Shaping a minibinder for a COQ10 START domain protein

The target, a coenzyme Q-binding protein COQ10 START domain-containing protein from a Pseudomonadota bacterium: MQRLWVVLAALAFTATASEVKQASIQFVGKSYHYRFNLEIHAPVEAVRKVVTDYDNLDRINDDIVQSDVLERYDERRLRRRMWLKHCVFVFCFDLYFVEDVEHFDDGTITTTVVPELSNFRRGYSNWRIESISATTTRITVEAEQEPAFWIPPVIGPFIFKRAFLKEVRESGINIEREANRATPE

The starting binder, 63 residues long: MSLAEEIAIQSMMMAAVIAEILNDNDNDDDDDDDADDDLEELMEVFRQFVDLIAEYLAEEDNQ

Predicted structure:
């Protein structure tokens, strides 16, 4: 009798969840371009802290084998390493990249691949982390990357799209969880 | 890698993906709607692959 009402109230408090508003990836030649929008139910400063904790990004993405800062140049610029292992269907592949990261005053973050230290020939990303309310943050990412390894030109884009969509969805959920864990109201 | 080797590898990969998608539908434990969308997209990928093979065979006949 009373037990059903208690369970319903507990579920109501856990009903907040991140939303993937847009996610797409396009293959052009040997490169791909992706874009995604996430809406995170957490304050912008909590979200920014989670996604810029470059030594601990494995907490927001299970496919990250290693993520760490190699060198800090100043308060805005650093070099980071990230090794991801994606398994989709029966296939696994590694993304290993070293990137130079720059933080801007407007909250924009850019990354540039260091090709001699990566299995990519080039890459660039732009991250915008913006408050849309006191409790809600929008993350917008746009990137272009050219792998230094062969992507099967017909089946490869299909496999990569699945890995991309899984990663975006998982990251959105985990960013929200971690941002709310670190931000007592 | 030669074009013939690329076609062979992609054929094997595509067969494995199709088999896994069809096996997931039979088990019914996961998101079945996503599996149907995956199969529809994979069939379009398969059509593109058939076109690639046809072009390869046409070029080989011209030798």
């Amino acid at each position: 009798m009373q037990r059903l009402w208690v369970v319903l109230a507990a579920l109501a408090f856990t009903a907040t969840a991140s939303e993937v508003k847009q996610a797409s990836i396009q293959f052009v030649g040997k490169s791909y371009h992706y874009r995604f929008n996430l809406e995170i139910h957490a304050p912008v400063e909590a979200v920014r802290k989670v996604v810029t904790d470059y030594d601990n990004l494995d907490r927001i993405n299970d496919d990250i084998v290693q993520s760490d800062v190699l060198e800090r140049y100043d308060e805005r610029r650093l070099r980071r390493r990230m090794w991801l292992k994606h398994c989709v269907f029966v296939f696994c592949f590694d993304l290993y990249f070293v990137e130079d990261v720059e933080h801007f005053d407007d909250g924009t973050i850019t990354t540039t691949v260091v090709p001699e230290l990566s299995n990519f020939r080039r890459g660039y990303s732009n991250w915008r982390i913006e408050s849309i309310s006191a409790t809600t943050t929008r993350i917008t990412v746009e990137a272009e990357q050219e792998p230094a390894f062969w992507i099967p030109p017909v089946i490869g884009p299909f496999i990569f799209k699945r890995a991309f969509l899984k990663e975006v969805r998982e990251s959105g959920i985990n960013i929200e969880r971690e941002a709310n864990r670190a931000t007592p109201e | 890698m030669s074009l013939a080797e690329e076609i062979a590898i992609q054929s094997m990969m595509m067969a494995a993906v199709i088999a896994e998608i069809l096996n997931d539908n039979d088990n019914d434990d996961d998101d079945d709607d996503d599996a149907d969308d995956d199969l529809e997209e994979l069939m379009e990928v398969f059509r593109q692959f058939v076109d690639l093979i046809a072009e390869y065979l046409a070029e080989e006949d011209n030798q």

The site on the target is mostly hydrophobic. Strands and a loop supply V88, F89, F91 and F93, while a loop carrying W150, P152, P153 and V154 leads into helical residues I155, F158 and I159. Beside them lie the positively charged K161, R162 and R169. The binder meets this surface with two helices.

Every structure and outcome described here is computed, and none is measured. Each mutant is built on the best design so far, the current lead, and compared with it.

The first mutant combines E to A at position 20 with V to F at position 45. Predicted binding is far weaker, with no reliable placement on the target. The binder's E20 had touched target F89 and hydrogen bonded to the V90 backbone, while its V45 sat against V154, I155 and F158. Alanine cannot make that side-chain bond and phenylalanine may be too bulky, but the two effects cannot be separated.

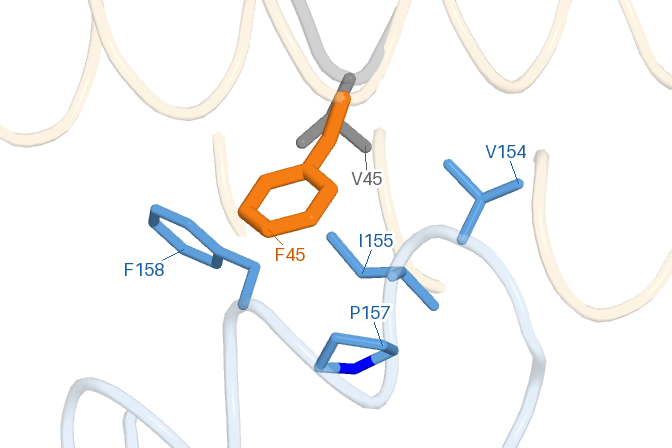
V to F at position 45 near V154, I155 and F158, with the old side chain gray, the new one orange and target residues blue. Only one of the repeated predictions is pictured each time, with dashes for its possible hydrogen bonds; some don't hold up in repeat predictions, and the text doesn't count them.

D to N at position 37, in the second helix, leaves predicted binding about the same. The aspartate only grazed target R162, and the asparagine finds no lasting partner, so this charge seems to matter little. The starting design remains the current lead.

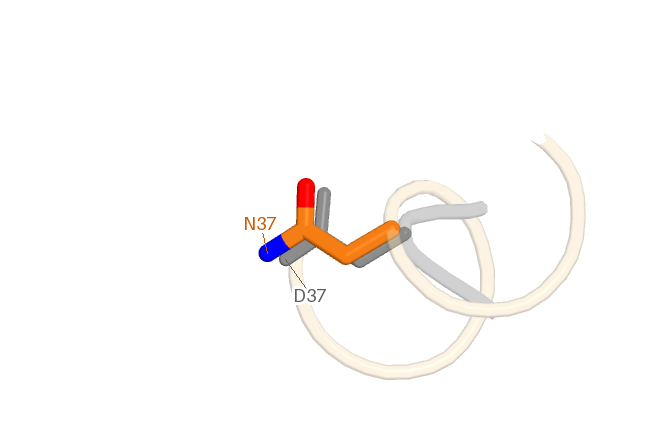
D to N at position 37, with no target residue near enough to draw.

Pairing E to K at position 20 with L to R at position 42 is predicted to destabilize the complex severely, leaving no trustworthy pose. The binder's L42 had rested on target F158, and E20 on F89. Both replacements bring positive charge toward an already positive site, a plausible source of trouble.

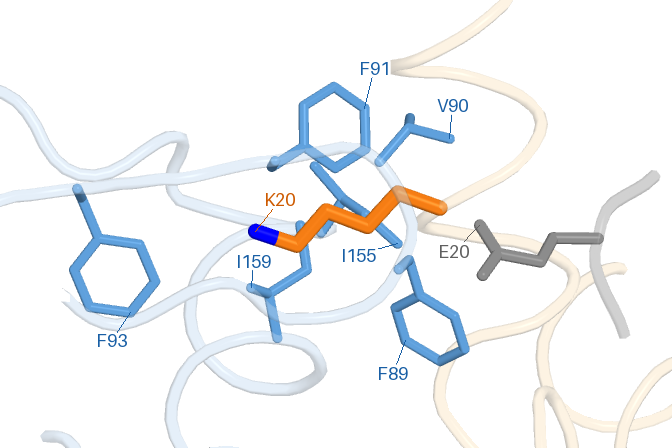
E to K at position 20, overlaid on the earlier pose, near target F89, V90 and F91.

Next come Q to K at position 10 and E to M at position 41. This mutant ranks far worse and cannot be docked with confidence. The binder's Q10 had hydrogen bonded to the backbone of target V154 and I155, and E41 had formed salt bridges with K161 and R162. Lysine's side chain cannot accept hydrogen bonds and methionine has no charge, so either could be responsible.

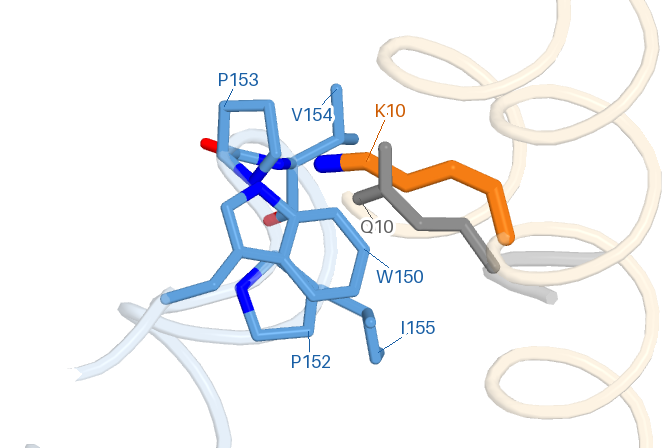
Q to K at position 10, overlaid on the earlier pose, near target P152, P153, V154 and I155.

M to W at position 1 with L to D at position 42 is computed to be highly unfavorable, again without a dependable pose. The binder's M1 had lain against target W150, and L42 against F158. Aspartate is a poor substitute for leucine on an aromatic surface, though the large tryptophan may also contribute.

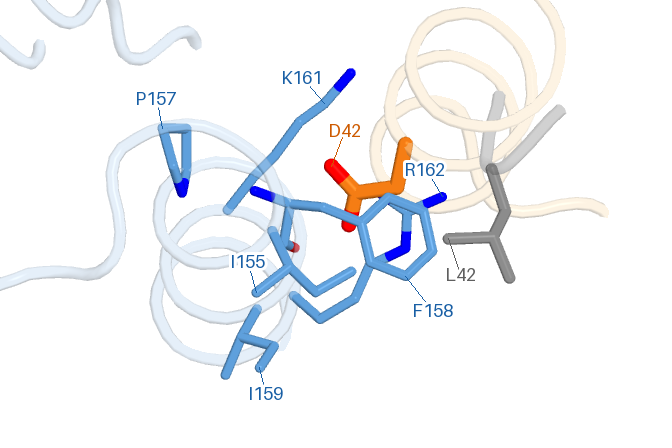
L to D at position 42, overlaid on the earlier pose, near target F158, K161 and R162.

With E to D at position 20, predicted binding is essentially unchanged. The shorter acid gives up the hydrogen bond to target V90, keeps F89, and adds V88 and a salt bridge with R162. Binder D24 also pairs with R162, and M12 and A19 reach F91 and F89, but V17 and I21 lose F89. The exchanges seem to cancel, and the mutation is not kept.

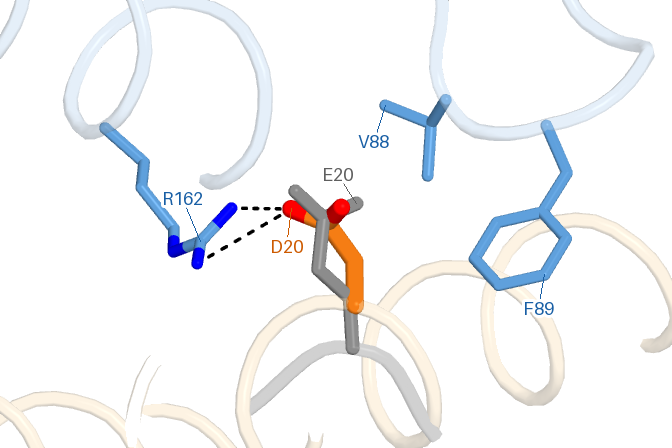
E to D at position 20 near target V88, F89 and R162, with the old binder overlaid on the new pose.

M to I at position 13 is predicted to impair binding. Methionine touched target F91, P152 and I155, whereas isoleucine misses P152. A long, flexible side chain apparently spans this patch better than a shorter, branched one.

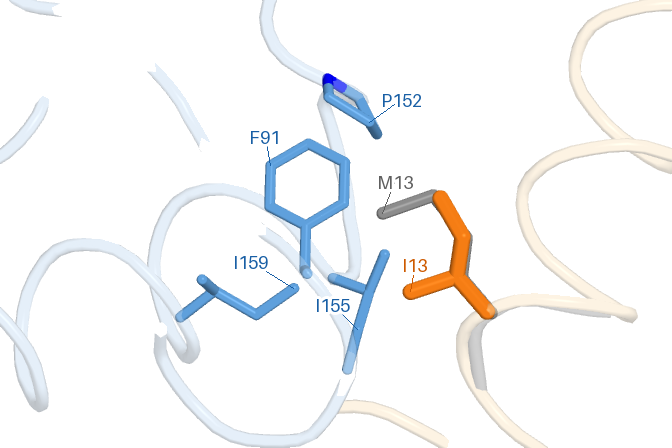
M to I at position 13 among target F91, P152, I155 and I159.

For Q to N at position 10, predicted binding is much weaker, and no convincing pose emerges. Asparagine keeps the amide but is one carbon shorter, so it probably cannot reach the backbone of target V154 and I155 as glutamine did.

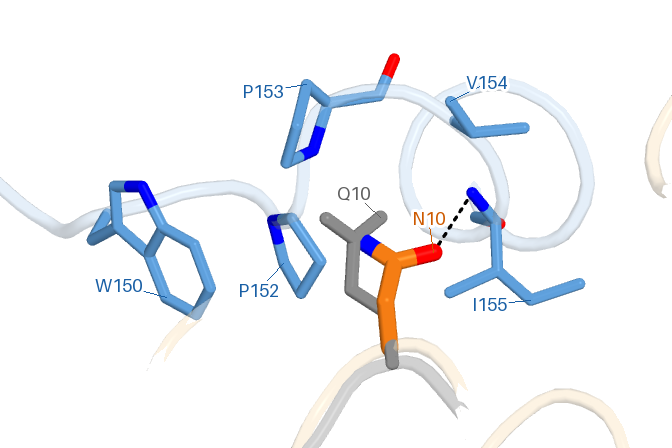
Q to N at position 10 beside target P152, P153, V154 and I155.

Q to E at position 10 is predicted to improve binding. Glutamate keeps the hydrogen bonds to the backbone of target V154 and I155 and still lies against P152 and V154. Its packing with P153 and I155 fades, while binder E6 picks up P153. Backbone NH groups at the start of a helix are natural partners for a carboxylate, which likely explains why an acid of the same length suits this spot. This mutant becomes the current lead.

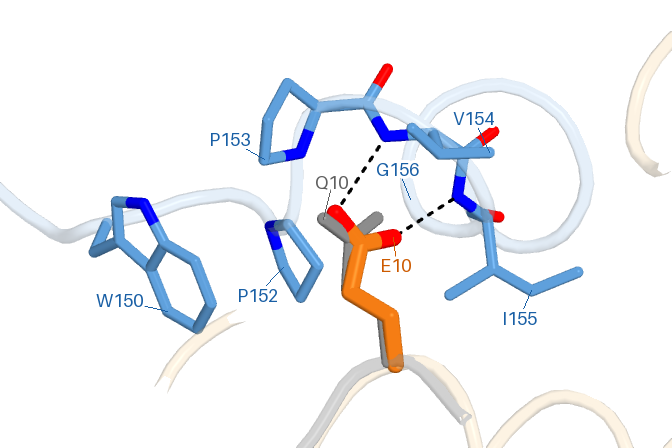
Q to E at position 10 beside target P152, V154, I155 and G156.

E to P at position 10 together with D to P at position 38 ranks far worse, with no credible placement. Proline can reproduce neither the hydrogen bonds from binder E10 to target V154 and I155 nor the salt bridge from D38 to R162. It may also distort both helices.

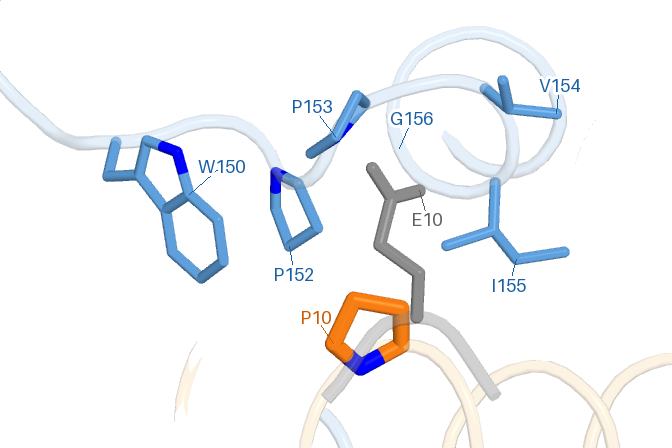
E to P at position 10 beside target P152, P153, V154 and I155.

E to L at position 41 is computed to be unfavorable. Leucine touches target F158 and K161, but glutamate both touched F158 and formed a salt bridge with K161. The charge pair appears to be worth more than the added hydrophobic contact.

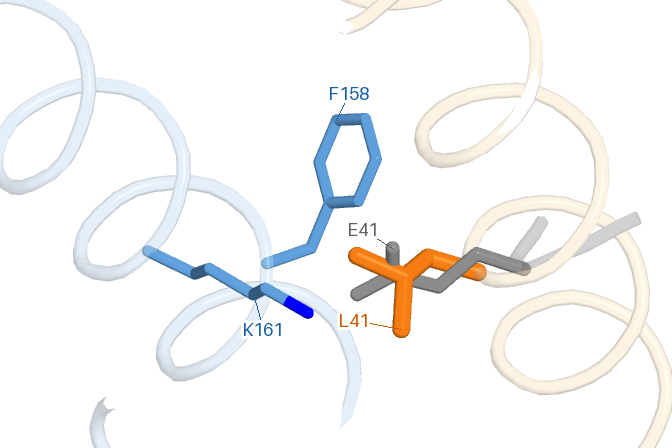
E to L at position 41 next to target F158 and K161.

Combining M to V at position 13 with E to L at position 20 gives weaker predicted binding. Valine keeps target F91 and I155 but loses P152, just as isoleucine did, while leucine retains the glutamate's contact with F89. Binder E10 and M14 gain some packing, and E6 loses P153. The shortened residue 13 is a reasonable suspect, although the leucine is not tested alone.

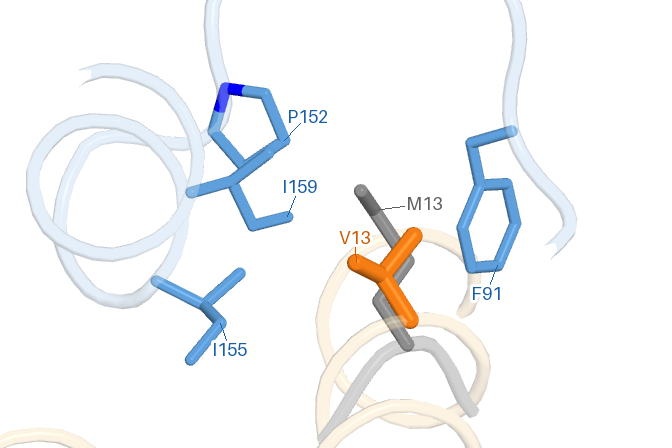
M to V at position 13 among target F91, P152, I155 and I159.

M to I at position 14 with V to S at position 17 is predicted to stabilize the complex. Isoleucine settles onto target I155, which methionine only brushed. Serine keeps just F158 of the valine's contacts with F89, I155, F158 and I159. Meanwhile binder M13 extends to F93 and I159, and E20 moves from F89 to V88. The smaller residue 17 may let the helix seat differently, but the credit belongs to the pair. Both mutations enter the current lead.

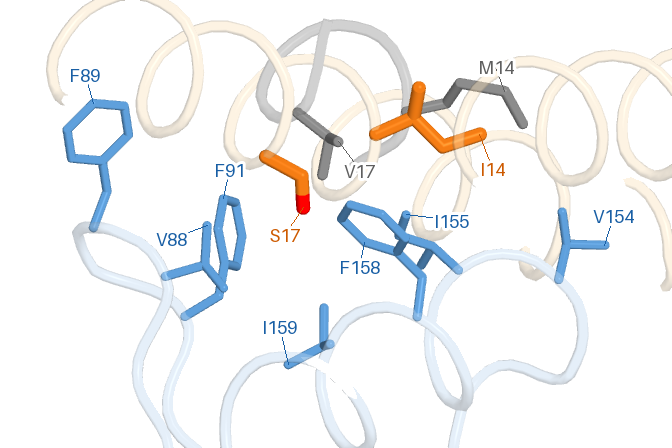
V to S at position 17 and M to I at position 14, near target F89, I155, F158 and I159.

S to T at position 2 plus E to D at position 20 ranks better. Neither residue at position 2 holds a steady contact, and either acid at position 20 touches target V88 and pairs with R162. Binder E41 loses some packing against K161. These contacts do not explain the gain, and E to D alone was neutral in the starting design. Both mutations are carried forward.

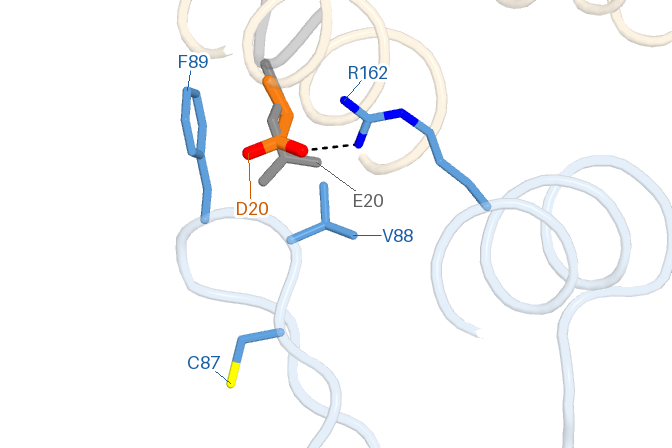
E to D at position 20 near target V88, F89 and R162.

With D to E at position 34 and F to W at position 49, predicted binding is far weaker. The longer acid turns a glancing contact with target R169 into a salt bridge, and tryptophan rests on V154, which phenylalanine hardly reached. However, binder Q48 loses V154 and E6 loses P153. The larger ring may displace its neighbors, though the cause is uncertain.

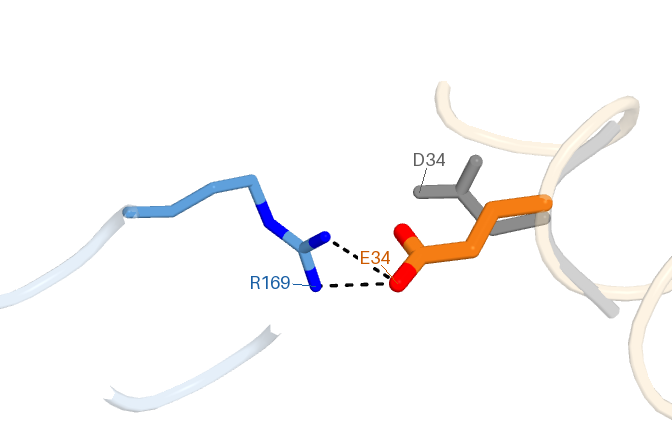
D to E at position 34 next to target R169.

N to R at position 23 is predicted to impair binding greatly. Neither side chain has a steady target contact, yet the interface shifts. Binder E6, M12 and M13 lose target P153, F91 and F93, respectively, while E10 gains I155 and both S17 and D20 gain F89. The effect seems indirect, perhaps arising from added positive charge near a positive site.

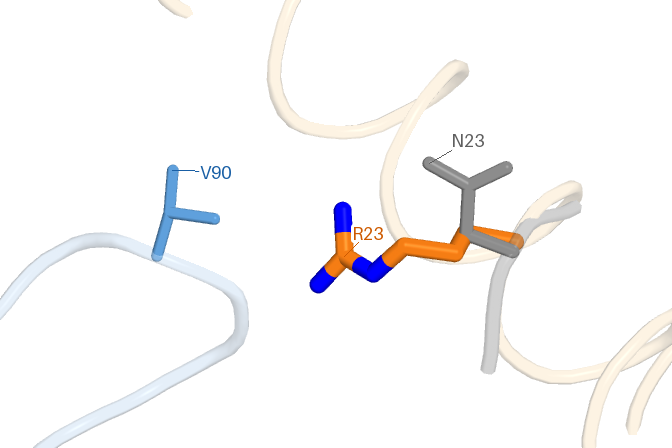
N to R at position 23 near target V90, with the old binder overlaid on the new pose.

N to R at position 23 combined with D to E at position 34 also ranks far worse than the current lead. Binder E34 forms salt bridges with target R162 and R169, and R23 again has no stable partner. S17 and D20 gain contacts around target F89, but the same ones with P153, F91 and F93 disappear. The new salt bridges evidently do not offset the arginine.

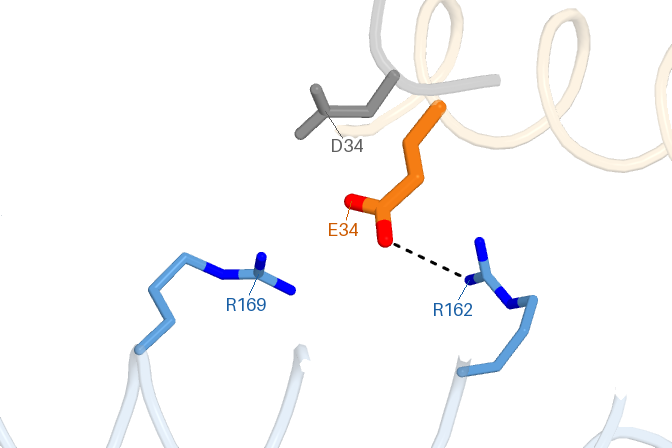
D to E at position 34 near target R162 and R169.

The best design overall carries S to T at position 2, Q to E at 10, M to I at 14, V to S at 17 and E to D at 20. Its predicted binding is far stronger than the starting binder's, and its interface is modelled with confidence.

Its sequence: MTLAEEIAIESMMIAASIADILNDNDNDDDDDDDADDDLEELMEVFRQFVDLIAEYLAEEDNQ

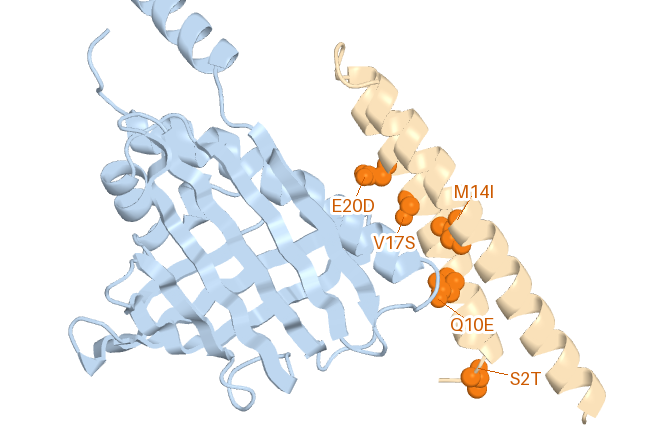
The final complex, with the target pale blue, the binder pale orange and side chains that differ from the start as orange spheres.

Against this target, the predictions favor a hydrophobic center with acids placed around it. Binder position 10 prefers glutamate, long enough to reach the backbone of target V154 and I155. Position 13 prefers methionine, stretching across target F91, F93, P152, I155 and I159. Isoleucine at 14 and serine at 17 are favored as a pair. Binder M1, E6 and I9 cover target W150, and L42 and V45 cover F158, though their individual importance is untested. At the edge, the best model pairs binder D20, D24 and D38 with target R162, and E41 with K161.

The predictions disfavor a shorter residue at position 10, isoleucine or valine at 13, leucine in place of the acid at 41, and arginine at 23. Prolines in the helices, charges at 42, lysine at 10 or 20, and larger aromatics at 45 or 49 also call for caution, although each fares badly only in a mutant that carries a second mutation.